Editing a minibinder against a YCII-related domain

The target is a bacterial YCII-related domain-containing protein.

Target sequence: MHVLLFYEVAPDYLERRAQFRAEHLSLAWEAHARGELLLAGALADPVDGGVLLFRGDSPVVAERFAHADPYVRNGLVTRWRVRPWTTVVGDDATSPVRPGARQGGEPLRSGA

The binder is a helical minibinder of 80 residues.

Starting design: SEEELAAASGKVSPAEVRRRFSEYVEMLKRLGREAGIDEEEFLSARRHALKYARQGVPLDEEDVRDLILAAQQKRAAAKQ

Computed backbone of the complex, before any changes:
């Protein structure tokens, strides 16, 4: 399944992340190497948050990352939320839906 | 040496602080000119660069851009 981790950041996040950025990126690239973290980045215009996309069997993979993240441990991230994400379009979608697909003989209403 | 004693104790020597701060200020001048920052934004970012130099935190250009963006965001919020 896909899982999104949303970071909300402190007002001084940009000035403070220099101290923790190497450790944060190491943790992220290690998670990527395990096949857990697919994409991660800072929101822009303004730079006021982060989004991390995970793959795993449950939201726990994202929760574990957040608990270990020096950005969270040191208060650069002031709040984080984890949401399952139903992906229906793209080569990497976990629940692909094609136009005109049916479920139980009834037309499928796509809304992803 | 003073630098060797500071490294053994985990403290940043005064010479290393001056060297780092000078490097960070040169990056800040160049990147700040590119971003069009004003004097208040420059002084705010420079104050934080000095803090990091004293702490022994290495800054690259991306980190200095973050300091500039933080100063600009504070300025923009104050105008609201």
């Amino acid at each position: 399944m896909h899982v999104l981790l949303f970071y909300e950041v402190a007002p001084d996040y940009l000035e403070r992340r220099a101290q923790f950025r190497a450790e944060h990126l190491s943790l992220a690239w290690e998670a990527h190497a395990r096949g857990e973290l697919l994409l991660a980045g800072a929101l822009a215009d303004p730079v006021d948050g982060g989004v991390l996309l995970f793959r795993g069997d449950s939201p726990v993979v994202a929760e574990r990352f957040a608990h270990a993240d020096p950005y969270v441990r040191n208060g650069l991230v002031t709040r984080w939320r984890v949401r399952p994400w139903t992906t229906v379009v793209g080569d990497d979608a976990t629940s692909p839906v094609r136009p005109g697909a049916r479920q139980g003989g009834e037309p499928l209403r796509s809304g992803a | 040496s003073e630098e060797e004693l500071a490294a053994a104790s985990g403290k940043v020597s005064p010479a290393e602080v001056r060297r780092r701060f000078s490097e960070y200020v040169e990056m800040l001048k160049r990147l700040g000119r590119e971003a069009g920052i004003d004097e208040e934004e420059f002084l705010s970012a420079r104050r934080h660069a000095l803090k990091y130099a004293r702490q022994g935190v290495p800054l690259d250009e991306e980190d200095v851009r973050d300091l500039i963006l933080a100063a600009q965001q504070k300025r923009a919020a104050a105008k609201q």

The site is a helical stretch of the target running from Leu14 to Arg21, with a nearby loop carrying Pro46 and Val47. It mixes charged side chains (Glu15, Arg17, Arg21) with nonpolar ones (Leu14, Ala18, Val47). All structures and effects on binding here are computed, not measured.

Each variant is made from the working design, the best so far, and compared with it. Residues belong to the binder unless marked as the target's.

1. Q: His48, in helix 3, lies against target Glu15 and hydrogen-bonds to it. Is a gain, a loss or no change predicted from His48Val? A: A loss, so the starting design stays. The variant cannot be placed on the target with confidence. Valine cannot make the hydrogen bond, which may matter in the interface as it stands at this stage.

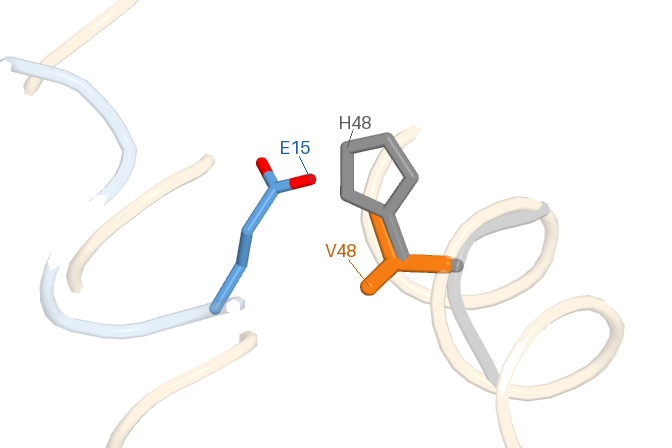
His48Val is overlaid on the earlier pose near target Glu15, with the old side chain gray, the new one orange and target residues blue. Here and below, any dashes link polar atoms that lie close in one sampled model; the text follows the consensus of the predictions, so the two can differ.

2. Q: Gln73, in helix 4, only grazes target Leu14, Pro46 and Val47. Which way does predicted binding move with Gln73Trp? A: Downward, and the edit is dropped. No reliable pose emerges. Tryptophan might seem suited to such nonpolar neighbors, but its rigid double ring may be too large for the space beside the loop.

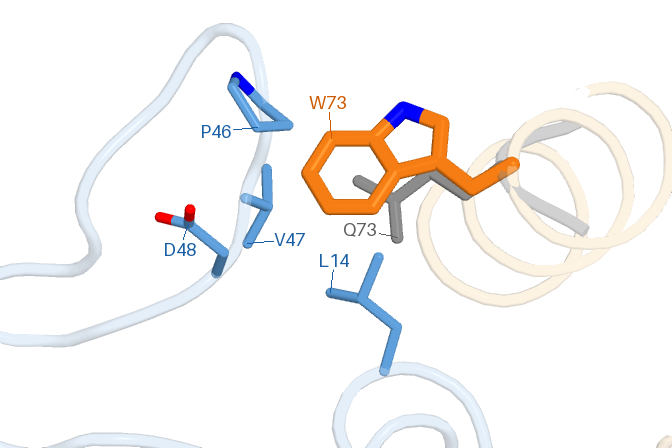
Gln73Trp is overlaid on the earlier pose beside target Leu14, Pro46, Val47 and Asp48.

3. Q: Asp60, in a loop, forms a salt bridge with target Arg21. Is Asp60His a predicted improvement over the working design? A: No, it is a step backward and is set aside. The binder's position becomes uncertain. A mostly neutral histidine cannot replace the negative charge facing the arginine, which plausibly costs this particular design some support.

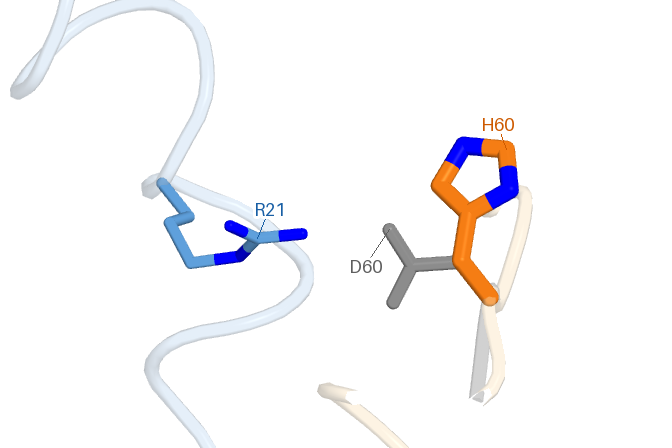
Asp60His is overlaid on the earlier pose near target Arg21.

4. Q: Leu69, in helix 4, rests against target Leu14. Should we expect a gain, a loss or no change from Leu69Ala? A: A predicted loss, so leucine stays. The modelled complex has no dependable arrangement. Alanine suits a helix well, but its methyl group is probably too short to preserve the hydrophobic contact.

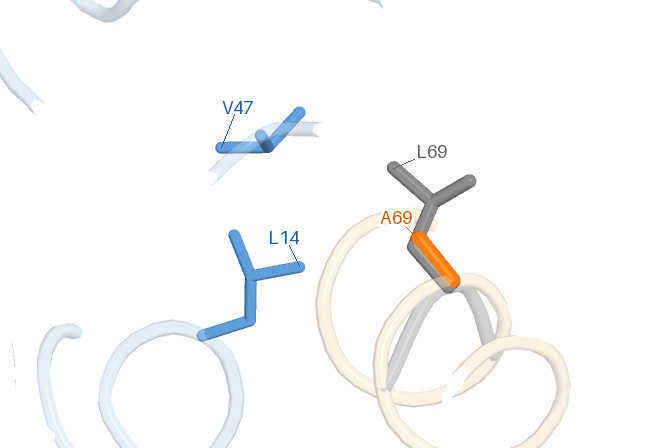
Leu69Ala is overlaid on the earlier pose beside target Leu14 and Val47.

5. Q: Asp63, in helix 4, touches target Ala18 and forms a salt bridge with target Arg21. In which direction does Asp63Met shift modelled binding? A: Downward, and the working design is unchanged. Where the variant would sit is unclear. Methionine could in principle cover the alanine, but it offers the arginine no countercharge, a likely reason for the decline.

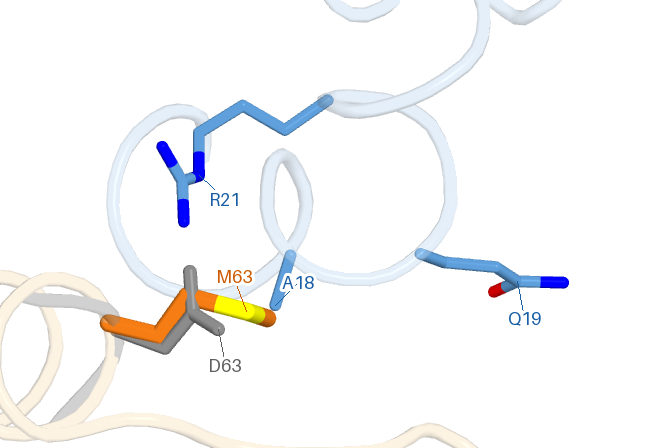
Asp63Met is overlaid on the earlier pose near target Ala18, Gln19 and Arg21.

6. Q: Gln55, in helix 3, brushes target Gln19. Asp66, in helix 4, contacts target Leu14 and pairs with the charge of target Arg17. Do Gln55Asp and Asp66Val together improve predicted binding? A: No, they set it back, and neither is kept. No trustworthy pose is found. Losing the salt bridge is a plausible cause, as is valine's poor fit to helices, but the new charge at 55 could also contribute.

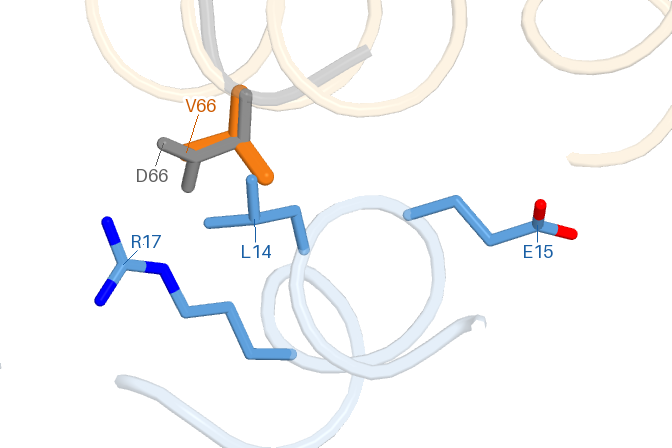
Asp66Val is overlaid on the earlier pose near target Leu14, Glu15 and Arg17.

7. Q: His48 hydrogen-bonds to target Glu15, while Asp66 meets target Leu14 and Arg17. Is the prediction for His48Leu with Asp66Phe a gain, a loss or no change? A: A loss, and both are discarded. The docking is again uncertain. Each edit trades a polar partner of a charged target residue for a hydrophobic group, so either could be responsible.

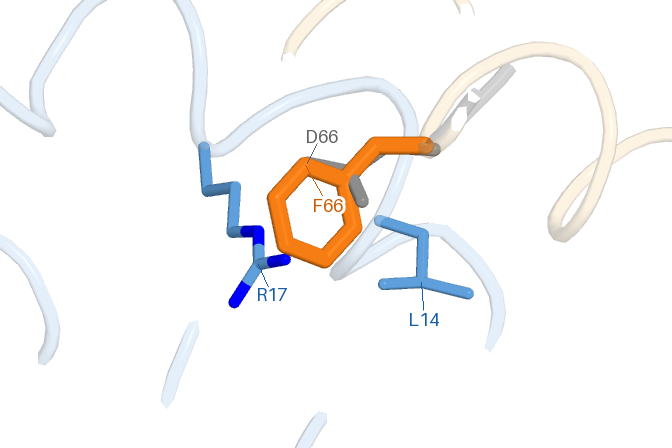
Asp66Phe is overlaid on the earlier pose beside target Leu14 and Arg17.

8. Q: Arg33, in helix 2, has no lasting contact with the target. Val57, in a loop, lies against target Ala18 and Gln19. Which way do Arg33Lys and Val57Glu move predicted binding? A: Upward, and this becomes the working design. Lys33 also stays clear of the target, and Glu57 keeps the contact with target Gln19 but not Ala18. Elsewhere, the unedited Gln73 now settles against target Pro46 and Val47 and hydrogen-bonds to the latter's backbone. A small shift of the binder may explain the gain, but neither edit can be credited alone.

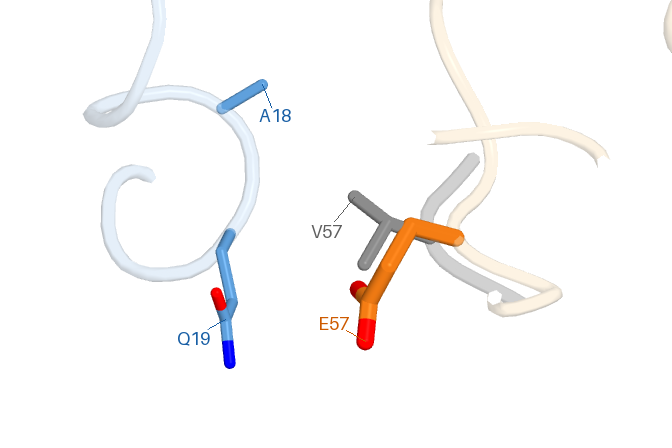
Val57Glu is shown with target Ala18 and Gln19.

9. Q: His48 now touches target Glu15 without a hydrogen bond, and Glu57 touches target Gln19. Is His48Val with Glu57Gln expected to bind better than the working design? A: Yes, it is a predicted improvement, and both edits carry forward. Val48 still contacts target Glu15, while Gln57 only skims target Ala18 and Gln19. Unlike in variant 1, the histidine has no hydrogen bond to lose, which may make valine acceptable. The contacts do not explain the gain itself or show which edit supplies it.

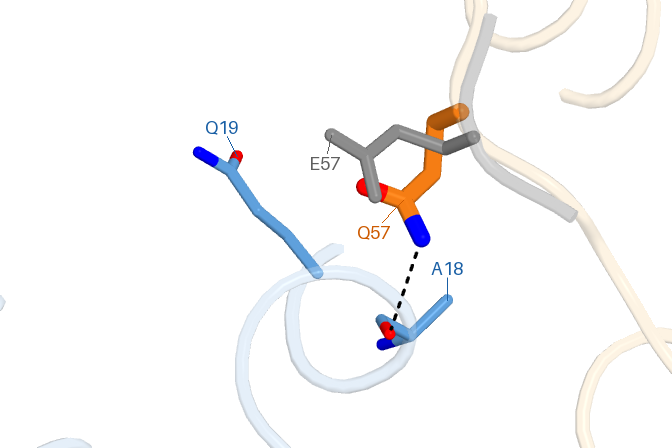
Glu57Gln is shown with target Ala18 and Gln19.

10. Q: In helix 4, Leu67 lies against target Glu15, and Ala70 against target Leu14 and Glu15. Do Leu67Tyr and Ala70Val bring a computed gain, a loss or no change? A: A large loss, so both are dropped. The binder's placement is no longer reliable. A branched valine may crowd the close approach that alanine allows, or the tyrosine hydroxyl may lack room or a partner. The pair cannot separate these possibilities.

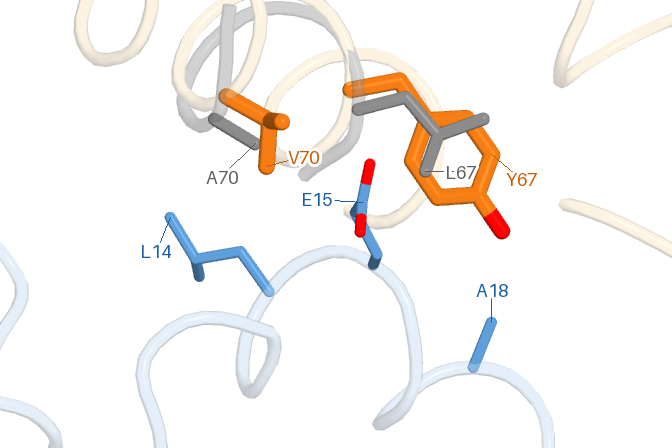
Leu67Tyr and Ala70Val are shown with target Leu14, Glu15 and Ala18.

11. Q: Gln57 lightly touches target Ala18 and Gln19, and Leu69 lightly touches target Leu14 and Val47. Which way does modelled binding go with Gln57Lys and Leu69Gly? A: Sharply downward, and neither edit is kept. No clear binding arrangement emerges. Glycine removes the hydrophobic side chain and tends to loosen helices, echoing variant 4. Lysine may also be unwelcome near this arginine-rich stretch of the target.

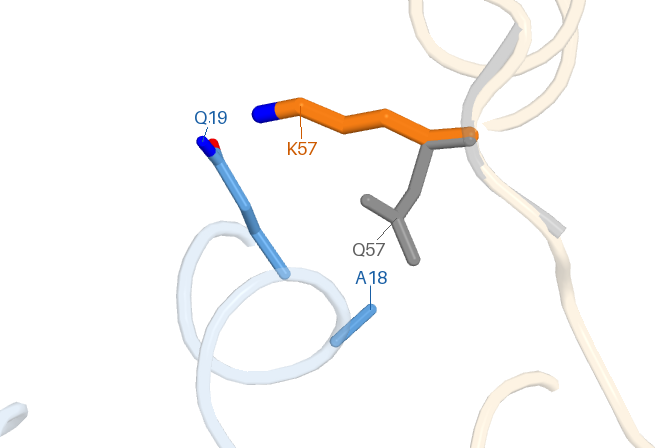
Gln57Lys is overlaid on the earlier pose near target Ala18 and Gln19.

12. Q: Gln57 still just reaches target Ala18 and Gln19. Is Gln57Val, which restores the starting residue, a predicted improvement? A: No, it is a large step backward, and glutamine stays. The variant cannot be confidently positioned. Such faint contacts do not explain so large a drop, though this design may depend on how the loop is shaped or solvated.

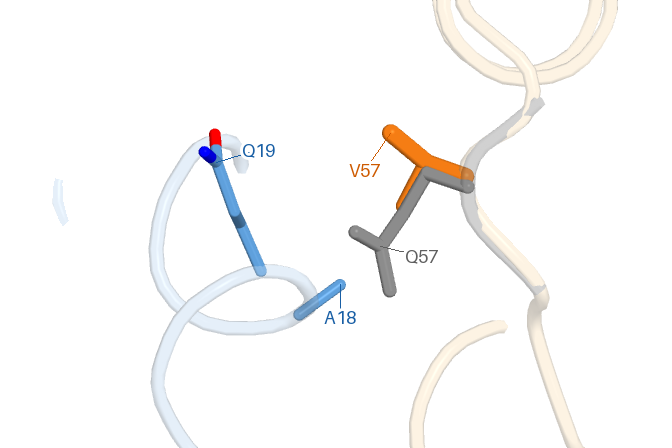
Gln57Val is overlaid on the earlier pose near target Ala18 and Gln19.

13. Q: Asp60 forms a salt bridge with target Arg21. Gln73 lies against target Pro46 and Val47, hydrogen-bonding to the Val47 backbone. Is a gain, a loss or no change expected from Asp60Trp with Gln73Met? A: Essentially no predicted change, so the working design stays. Trp60 makes no persistent target contact, and Met73 only grazes target Leu14, Pro46 and Val47. Despite variant 3, the salt bridge from 60 seems dispensable here, perhaps because Asp63 can also pair with target Arg21. The hydrogen bond from 73 seems dispensable too, although the edits could offset each other.

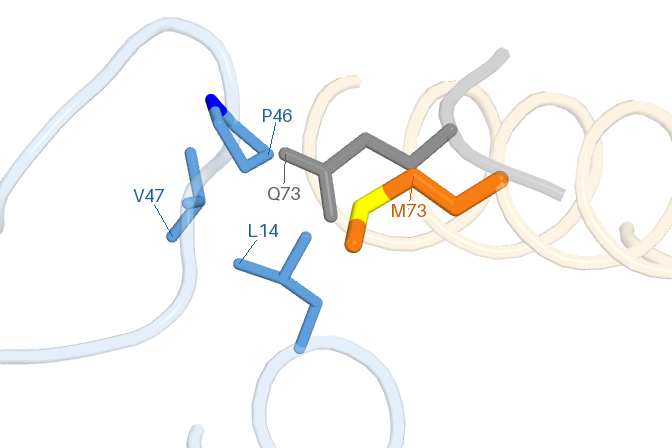
Gln73Met is shown with target Leu14, Pro46 and Val47.

14. Q: Leu67 rests against target Glu15. In which direction does Leu67Phe take predicted binding? A: Strongly upward, and this becomes the working design. Phe67 keeps the contact with target Glu15 and also reaches target Ala18. The broad ring probably covers the glutamate's nonpolar stem and the alanine's methyl group more fully than leucine does. This suggests that variant 10 suffers from the tyrosine hydroxyl or from Val70, rather than from the ring itself.

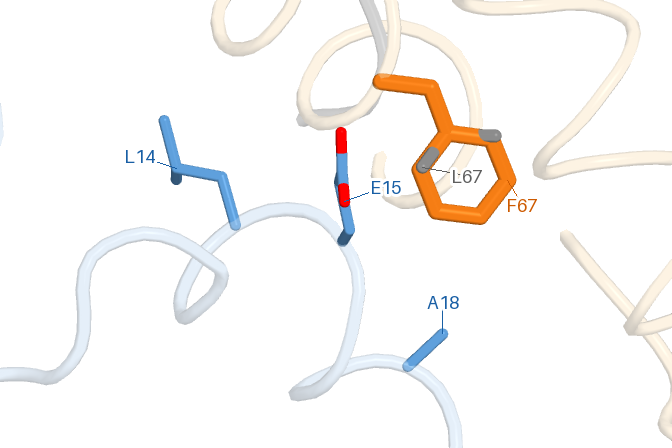
Leu67Phe is shown with target Leu14, Glu15 and Ala18.

15. Q: With Phe67 in place, Gln57 lies against target Gln19. Is Gln57Val a predicted improvement in this setting? A: No, it is about on par, and glutamine is retained. Val57 has no consistent contact with the target. The same edit causes a large predicted loss in variant 12, so Phe67 may steady the interface enough to make this loop position less important.

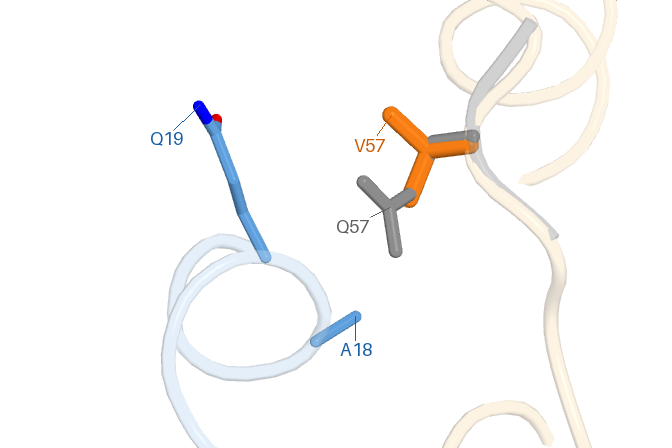
Gln57Val is shown with target Ala18 and Gln19.

16. Q: In helix 4, Glu62 brushes target Arg21, and Leu69 nestles against target Leu14 and Val47. Gain, loss or no change in modelled binding from Glu62Asp with Leu69Asn? A: A large loss, and both are set aside. The pose becomes doubtful. Asparagine puts a polar amide against hydrophobic side chains, making it the likelier cause. The shorter aspartate keeps the charge at 62, but is less favorable in a helix and may contribute.

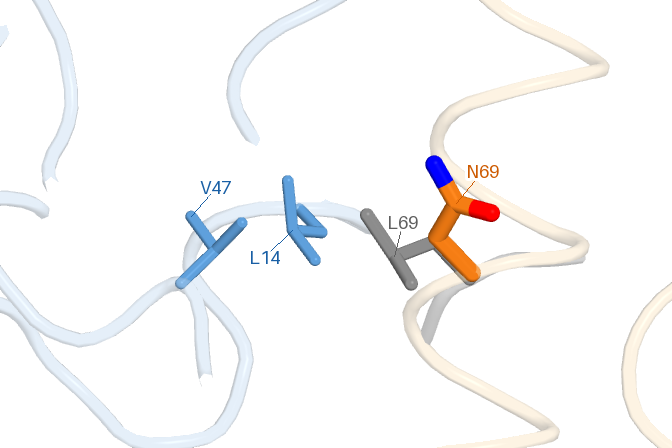
Leu69Asn is overlaid on the earlier pose beside target Leu14 and Val47.

17. Q: Tyr52, in helix 3, hydrogen-bonds to the backbone of target Glu15 and Arg16 and lies against target Glu15 and Ala18. Leu69 contacts target Leu14 and Val47. Which way do Tyr52Glu and Leu69Ile move predicted binding? A: Steeply downward, so neither is kept. No convincing placement is found. Glutamate lacks tyrosine's ring and hydrogen-bond donor, and it brings negative charge near target Glu15. Isoleucine stays hydrophobic but branches differently, so it may share the blame.

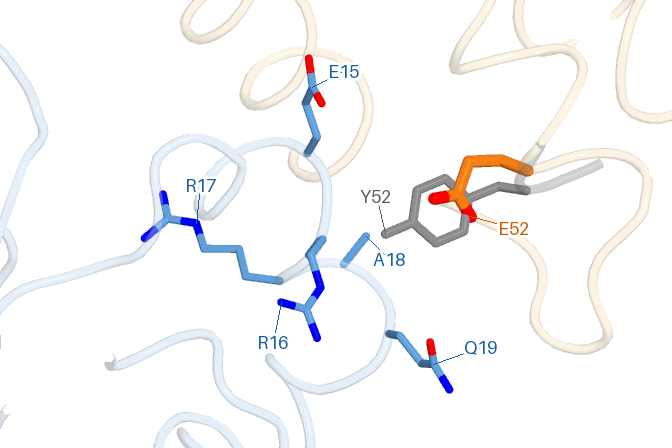
Tyr52Glu is overlaid on the earlier pose near target Glu15, Arg16, Arg17, Ala18 and Gln19.

The best design overall is variant 14, which carries Arg33Lys, His48Val, Val57Gln and Leu67Phe relative to the start. It is predicted to bind far better than the starting design, and its modelled interface is confident.

Final design: SEEELAAASGKVSPAEVRRRFSEYVEMLKRLGKEAGIDEEEFLSARRVALKYARQGQPLDEEDVRDFILAAQQKRAAAKQ

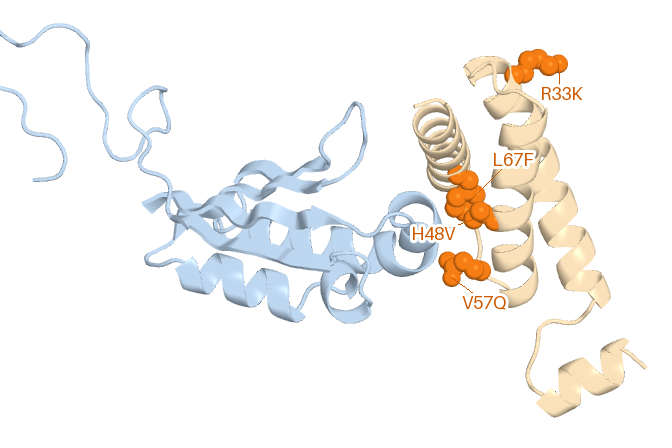
The whole final complex is shown with the target pale blue, the binder pale orange and the side chains that differ from the start as orange spheres.

For this target, the predictions favor nonpolar cover over the exposed helix, flanked by complementary charges. Phenylalanine at binder position 67, over target Glu15 and Ala18, has the clearest support. Leucine is favored at 69, against target Leu14 and Val47. Tyrosine at 52, which bonds to the target backbone, and a small alanine at 70 also look worth keeping, though each is changed only alongside another edit.

Around this center, the predictions favor aspartates at 63 and 66, facing target Arg21 and Arg17. Lys74 pairs with target Glu15 but is never varied. Valine at 48 and glutamine at 57 serve in the final design, although outcomes at both positions depend on the rest of the sequence. Asp60 and Gln73 add polar contacts that appear less essential.

The predictions argue against shrinking Leu69 or making it polar, replacing the acids at 63 and 66 with hydrophobic residues, putting tryptophan at 73, and combining tyrosine at 67 with valine at 70.